The target is an archaeal S-adenosylmethionine decarboxylase proenzyme.

Target sequence: MGALGYNIFADMYGCDNVLDDVEYLRGVMKEAAIKGNMSIVRTIFHRYETHGVTGVVIVKESHLAIHTWPEYSFASVDIFLCGTKSNPYEALKYIELKLRPKKVYTHSIERGMAIEYERIK

Starting minibinder sequence: GDDDDDSDAEVAARVLRKYGDVIESAREQVVIAINNPNMSPPIVRLIIEHAVRLVELLIEDEIEEQRQ

Backbone model:
């Protein structure tokens, strides 16, 4: 494991009808962070009057983010972690348990040879 | 000039220092979505709007913190 961090992106289709409930989603994302062995610093959540929720849980040196579109039963989740102490897959598993998507498409990337990245150009 | 307007660059810089990894993650998500031939165009558009809304939310949060 040579990367400074990992991003895990999850596109969740066919979620339960909970995607417009900002307080439920805030609770789900906070508990997901705890299940992933993360230390929560703050949360920033907003429910749009027309559709959906955008939220971020800031954890020490990392984050979890979620965006929802209830009209499409679709949720987009981003988990970024630095280091090796946290378990992003435990966090993702909990989110899936609570949102109950019919299908999840995941994509992960390693981020940040930060020293090499800063030298480019 | 107007005093509050000339801290836009300072707010943006602070947002990038605090939340740069969040913004970069949203950007990567857009790239993945655009390159996914199996994702429907309406969903790709929603993911793009996600990145914009996330940046706006972080900027508003930073501005609100400065006012307190």
């Amino acid at each position: 494991m040579g990367a400074l961090g990992y991003n895990i992106f999850a596109d969740m289709y066919g979620c339960d009808n909970v995607l417009d409930d900002v307080e439920y989603l805030r609770g789900v994302m906070k508990e997901a962070a705890i299940k992933g062995n993360m230390s929560i610093v703050r949360t920033i959540f907003h429910r749009y009057e027309t559709h959906g929720v955008t939220g971020v849980v800031i954890v020490k040196e990392s984050h979890l983010a979620i965006h929802t579109w209830p009209e499409y039963s679709f949720a987009s989740v981003d988990i970024f972690l630095c280091g090796t102490k946290s378990n992003p897959y435990e966090a993702l598993k909990y989110i899936e348990l609570k949102l109950r998507p019919k299908k999840v498409y995941t994509h992960s990337i390693e981020r940040g040879m930060a020293i090499e990245y800063e030298r480019i150009k | 000039g107007d005093d509050d307007d000339d801290s836009d660059a300072e707010v943006a810089a602070r947002v990038l220092r605090k939340y740069g990894d969040v913004i970069e993650s949203a950007r990567e998500q857009v790239v993945i979505a655009i390159n996914n031939p199996n994702m429907s165009p309406p969903i790709v558009r929603l993911i793009i709007e996600h990145a914009v809304r996330l940046v706006e939310l972080l900027i508003e949060d930073e501005i609100e913190e400065q006012r307190q």

All structures and effects described here come from computer prediction rather than measurement, and real binding may differ.

Round 1 introduced S25W+H50S into the starting design, the initial reference, and was predicted to weaken binding. In the reference, Ser25 on the binder's first helix hydrogen-bonded to target Asn7, while His50 on its second helix hydrogen-bonded to target His67 and lay against both His67 and Trp69. The variant could not be placed reliably on the target. Tryptophan may have been too large for one site, or serine too small to cover the other.

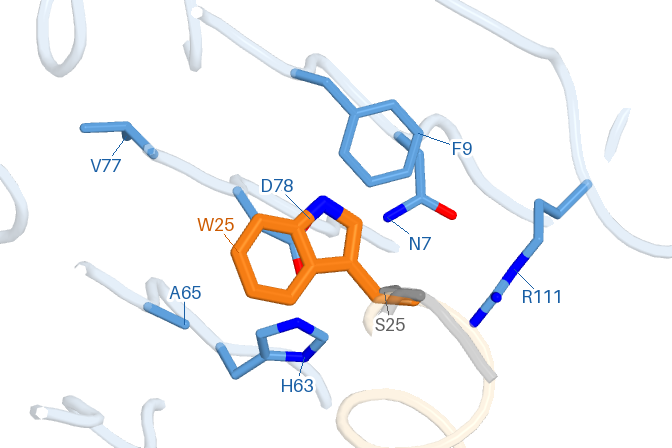
S25W overlaid on the reference pose near target Asn7, Phe9 and His63, with the old side chain gray, the new one orange and target residues blue. The close-ups each come from a single predicted structure, whose polar contacts are dashed; a bond that most other predictions lack is treated as absent in the text.

In round 2, A26Y+I47T was disfavored by the calculation, and no dependable pose emerged. Binder Ala26 had only grazed target Asp78, so a tyrosine there may have lacked room. Binder Ile47 had rested on target Phe74, a nonpolar contact that the smaller, more polar threonine would probably make less well.

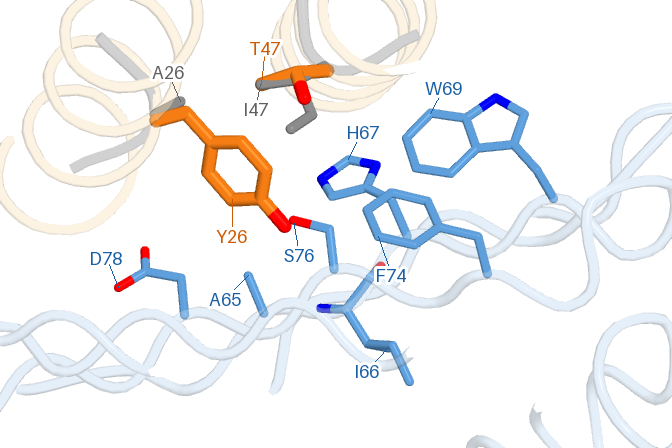
A26Y+I47T overlaid on the reference pose, with target His67, Trp69, Phe74 and Asp78.

Round 3 tried H50N+L58W, and predicted affinity was far lower, with the binder's position left uncertain. Asparagine can hydrogen-bond as histidine does, but has no ring to lay against target His67 and Trp69. Binder Leu58, on the second helix, had made only marginal contact with target Ile44, and a bulky tryptophan could have disturbed either the interface or the binder's own packing.

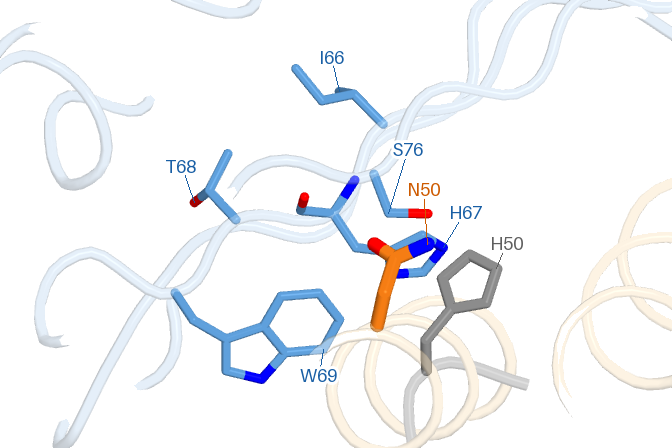
H50N overlaid on the reference pose, near target His67, Trp69 and Ser76.

With E28D+D61E in round 4, predicted affinity was essentially unchanged, and neither mutation was kept. Binder Asp28 lay against target Ile109 as the glutamate had, and binder Glu61 preserved both the salt bridge to target Arg42 and the contact with Ile44. Some contacts appeared elsewhere, including a salt bridge from binder Glu24 to target Arg111, without a net gain. Both positions seemed to tolerate a change in the length of the acid.

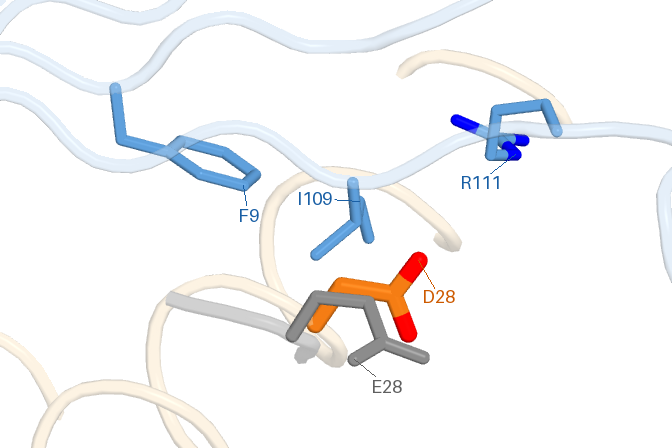
E28D beside target Phe9, Ile109 and Arg111.

The calculation disfavored S25Y+I43V in round 5 and settled on no clear binding arrangement. Tyrosine retains a hydroxyl but holds it much farther from the backbone than serine, probably out of position for target Asn7. Valine also trimmed binder residue 43, which had only brushed target Tyr13 and Phe74. As in round 1, a large ring at position 25 was a plausible cause, though not an isolated one.

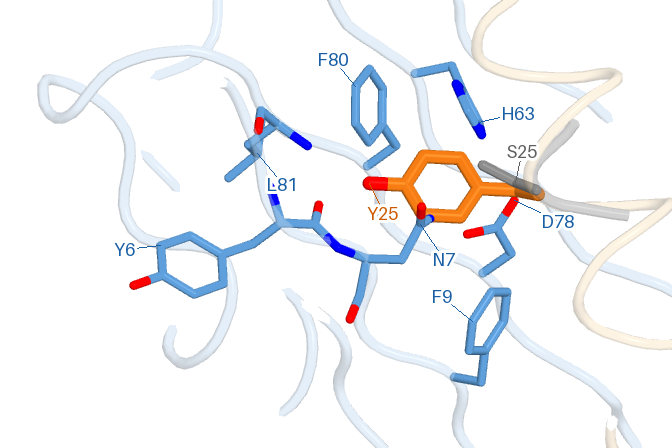
S25Y overlaid on the reference pose, among target Asn7, Phe9, His63 and Phe80.

Round 6 combined Q29F+L57V, which was predicted to weaken binding. Binder Gln29 had done two jobs, lying against target Phe9 and hydrogen-bonding to Ser76, and phenylalanine cannot do the second. Binder Leu57 had contacted target Ile44, His46 and Thr54, a span that the shorter valine might not cover. The variant's placement was too uncertain to tell which mattered.

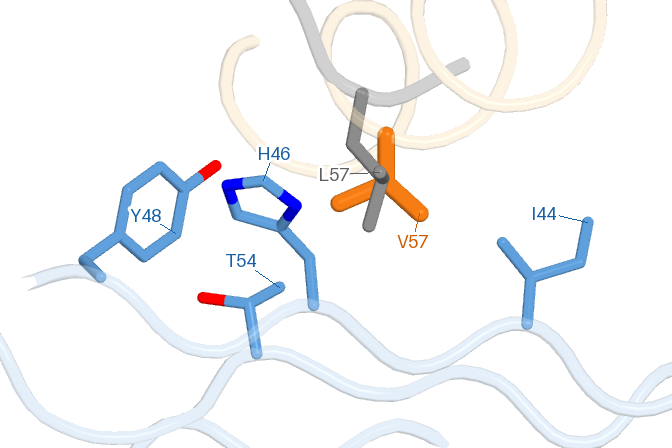
L57V with target Ile44, His46, Tyr48 and Thr54.

Predicted affinity was lower for E24D+N36I in round 7, which gave no trustworthy pose. Binder Glu24 had rested against target Arg111, and aspartate offers the same charge with less reach. Binder Asn36 sat in a loop with no consistent target contact. Asparagine can adopt turn conformations that isoleucine resists, so the cost may have arisen within the binder.

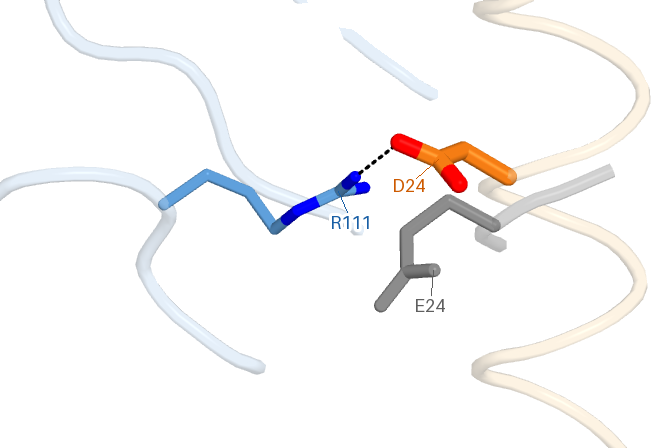
E24D next to target Arg111.

In round 8, N36F+I43A was disfavored by the calculation, and the complex was poorly defined. The reference contacts explained little, since binder Asn36 had no steady partner and Ile43 only skimmed target Tyr13 and Phe74. Both positions had now been changed twice with lower predicted affinity, which could reflect a role in shaping the loop and the start of the second helix.

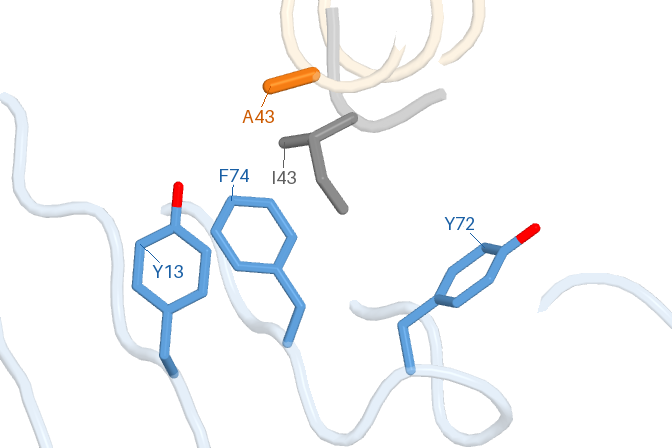
I43A near target Tyr13, Tyr72 and Phe74.

Round 9, E28H+L58Q, was predicted to weaken binding greatly and yielded no reliable arrangement. Histidine put a ring where binder Glu28 had met target Ile109, and glutamine put a polar group in place of binder Leu58. Both substitutions of Leu58, here and in round 3, accompanied a large predicted loss despite its slight contact with the target. It may support the binder's fold, although it was never changed alone.

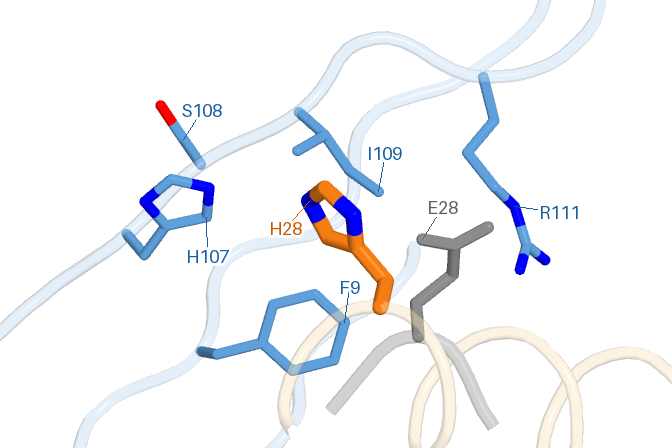
E28H overlaid on the reference pose, facing target Phe9, His107, Ile109 and Arg111.

For D21G+V22I in round 10, the calculation showed no clear preference, so the reference stayed. In the binder's first helix, Gly21 gave up the aspartate's contact with target Phe80 and only grazed His63. Ile22 kept the valine's contact with target His63 and extended to the nonpolar Val56 and Ile58. A gain at one position may have offset a loss at the other, or both may have mattered little.

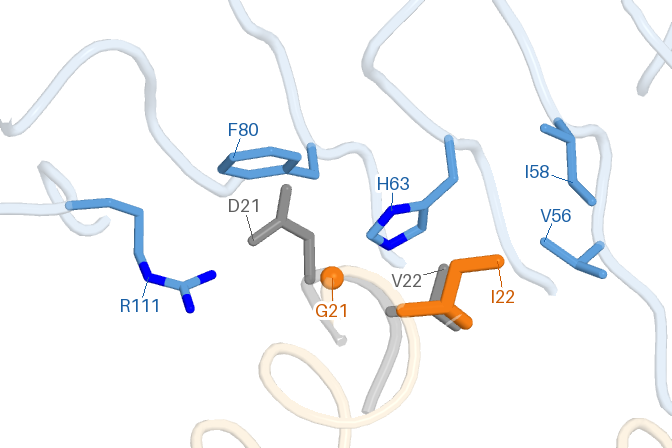
D21G+V22I with target Val56, Ile58, His63 and Phe80.

Round 11 paired L46T+L57F, and predicted affinity was lower, with no convincing pose. Binder Leu46 had lain against the rings of target Trp69 and Tyr72; threonine offers less nonpolar surface and is less suited to a helix. Phenylalanine enlarged binder residue 57, which faced target Ile44, His46 and Thr54. Together with round 6, this suggested that leucine was about the size that site accepts, subject to the accompanying mutations.

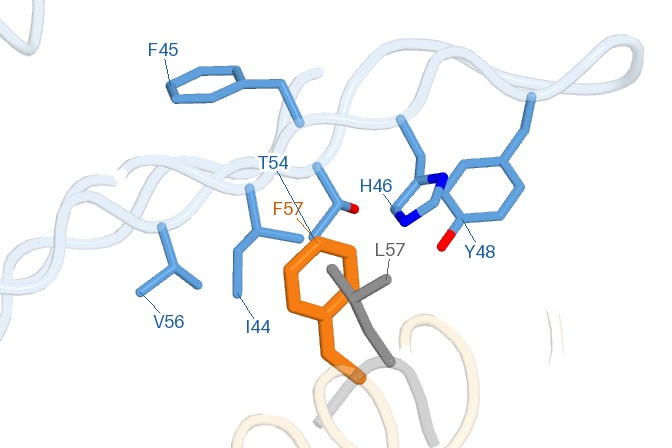
L57F beside target Ile44, His46, Tyr48 and Thr54.

E24Y+E28K, in round 12, left predicted affinity about where it was and was not carried forward. Binder Tyr24 lost the glutamate's contact with target Arg111 and found no lasting replacement, while binder Lys28 lay against target Phe9 instead of Ile109. Removing both acids had no evident cost, which suggested that neither negative charge was essential and that the loss in round 7 owed more to the loop mutation.

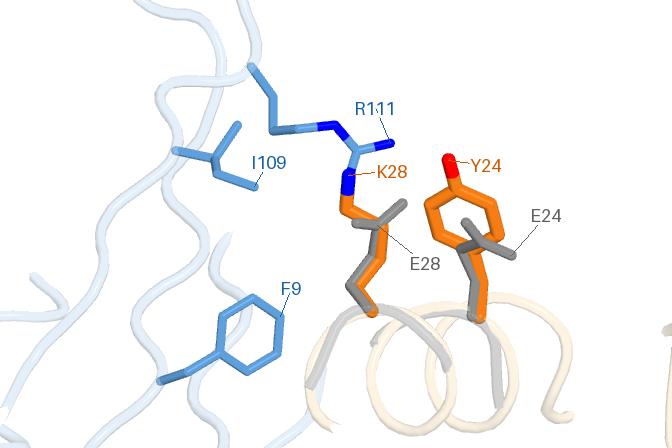
E24Y+E28K near target Phe9, Ile109 and Arg111.

Round 13 tested E28L+I32E, which was predicted to strengthen binding and became the reference. Binder Leu28 settled against target Phe9 and Arg111, whereas the glutamate had touched Ile109. One helical turn along, binder Glu32 contacted target His107 and Ile109, where the isoleucine had met Phe9 and His107. The pair effectively swapped a nonpolar and an acidic side chain, perhaps giving the Phe9 ring a better-placed partner and leaving the charge nearer solvent. Binder Ser25 also gained a hydrogen bond to target His63, and binder Leu54 a contact with target Thr54. Both had appeared in round 4 without benefit, so they were unlikely to explain the gain alone.

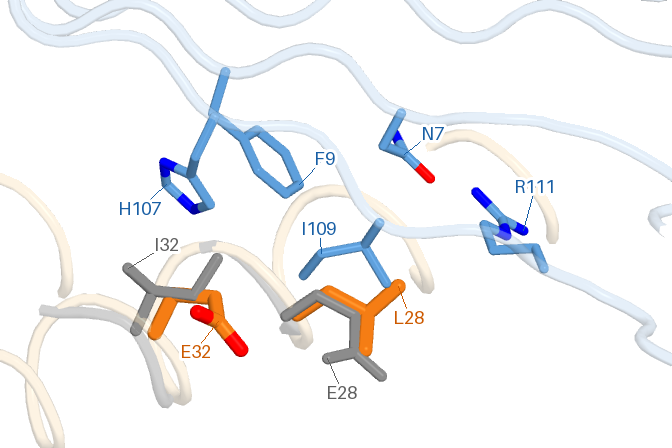
E28L+I32E with target Phe9, His107, Ile109 and Arg111.

In round 14, S25L+L54Q was strongly disfavored relative to the new reference, and the binder's placement became uncertain. Binder Ser25 had been hydrogen-bonding to target Asn7, His63 and Arg111, which a leucine side chain cannot do. Glutamine also made binder position 54 polar where leucine had leaned on target Thr54. Every replacement of Ser25 had been bulkier and had accompanied a predicted loss, consistent with a tight, polar site.

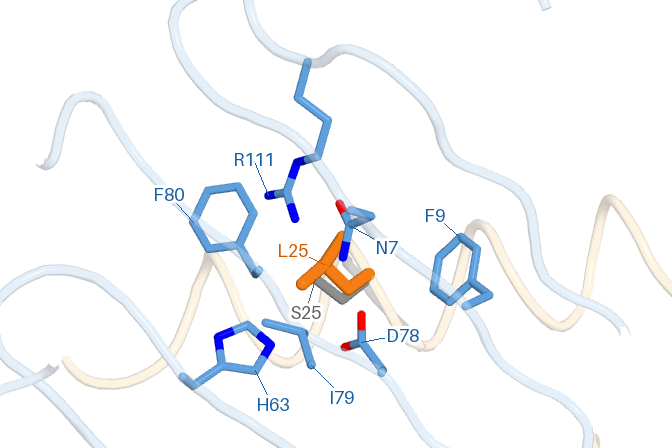
S25L overlaid on the reference pose, surrounded by target Asn7, Phe9, His63 and Arg111.

Round 15 brought R27L+H50F; predicted affinity was far higher, and this variant became the reference. Binder residue 27 had no steady target contact before or after. Phe50 gave up the histidine's hydrogen bond to target His67, but stayed against His67 and Trp69 and also reached Ala65, Ile66 and Ser76. Nearby, binder Leu46 gained contact with target Phe74, and binder Glu49 with Trp69. Along the first helix, Glu24 formed a salt bridge to target Arg111, while a few contacts disappeared, including the bond from Ser25 to target His63.

Fuller burial of a nonpolar ring was the likeliest explanation, and it agreed with the predicted losses when position 50 held the smaller, polar serine or asparagine. A contribution from Leu27, perhaps through helix stability, could not be excluded.

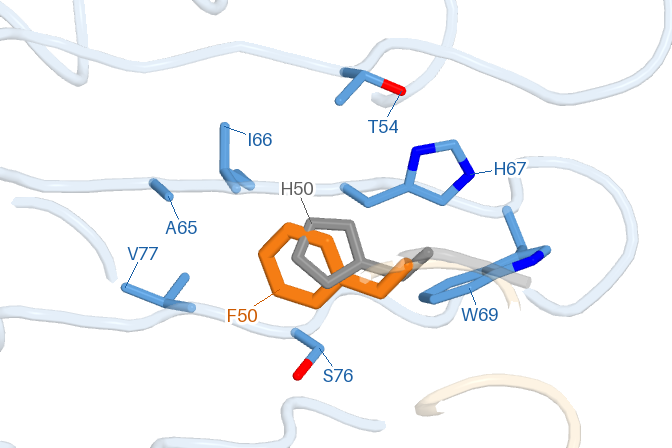
H50F among target Ala65, Ile66, His67, Trp69 and Ser76.

Round 16 applied I47V+E65K, which was predicted to weaken binding sharply. Binder Ile47 had lightly touched target Asp11, Phe74 and Ser76, and valine kept no steady contact. Binder Glu65 had formed a salt bridge with target Arg42, whereas lysine placed a positive charge close to that arginine. Binder Tyr19 also lost its contact with target Ile44, and binder Glu49 its contacts with target Trp69. Charge repulsion was the most evident liability, though the shorter residue 47 may have contributed.

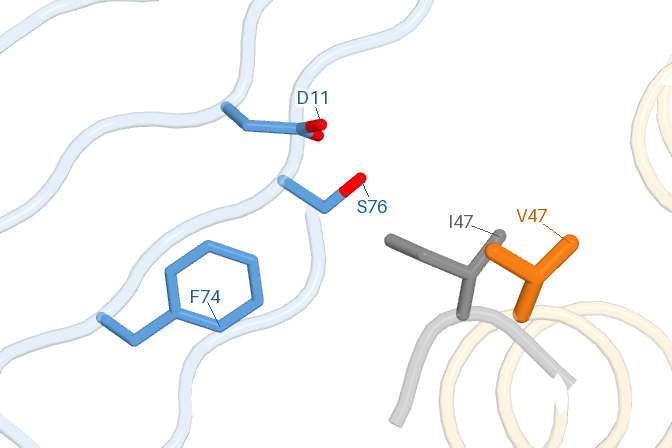
I47V near target Asp11, Phe74 and Ser76.

The best design overall was that of round 15, carrying R27L+E28L+I32E+H50F. It had a confidently modelled interface and far higher predicted affinity than the start.

Final sequence: GDDDDDSDAEVAARVLRKYGDVIESALLQVVEAINNPNMSPPIVRLIIEFAVRLVELLIEDEIEEQRQ

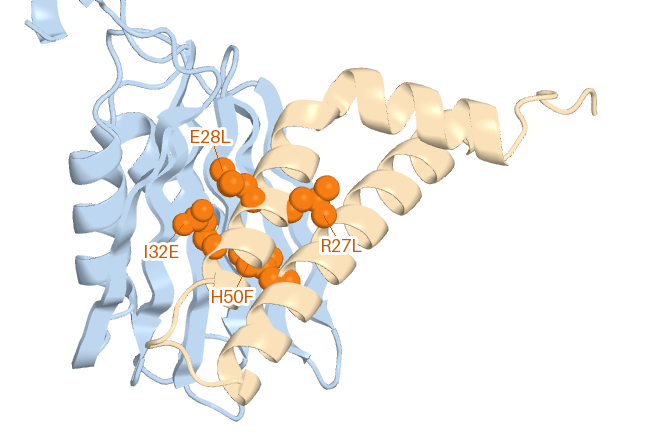
The final complex, with the target pale blue, the binder pale orange and side chains that differ from the start shown as orange spheres.

Taken together, the predictions favored two helices laid across the target's strands, with well-fitted nonpolar side chains and a few specific polar contacts. On the binder's second helix, they favored phenylalanine at 50 against target Ala65, Ile66, His67, Trp69 and Ser76. Leucines at 46, 54 and 57 extended that surface from target Trp69 and Phe74 across to Thr54 and Ile44. Acids at 61 and 65 suited target Arg42, with either aspartate or glutamate serving at 61.

On the first helix, the calculation favored a small hydrogen-bonding serine at 25 beside target Asn7 and Arg111, and retained glutamine at 29 for target Phe9 and Ser76. It preferred leucine at 28, against target Phe9, Ile109 and Arg111, together with glutamate at 32. Binder positions 21, 22 and 24 appeared more forgiving.

The predictions argued against bulk at binder position 25, small polar residues at 50, resizing Leu57, shortening Ile43 or Ile47, and a positive charge facing target Arg42. They also favored leaving binder Asn36 and Leu58 alone, despite little or no target contact. Because every mutation was tested in a pair, each of these single-position preferences remains an inference.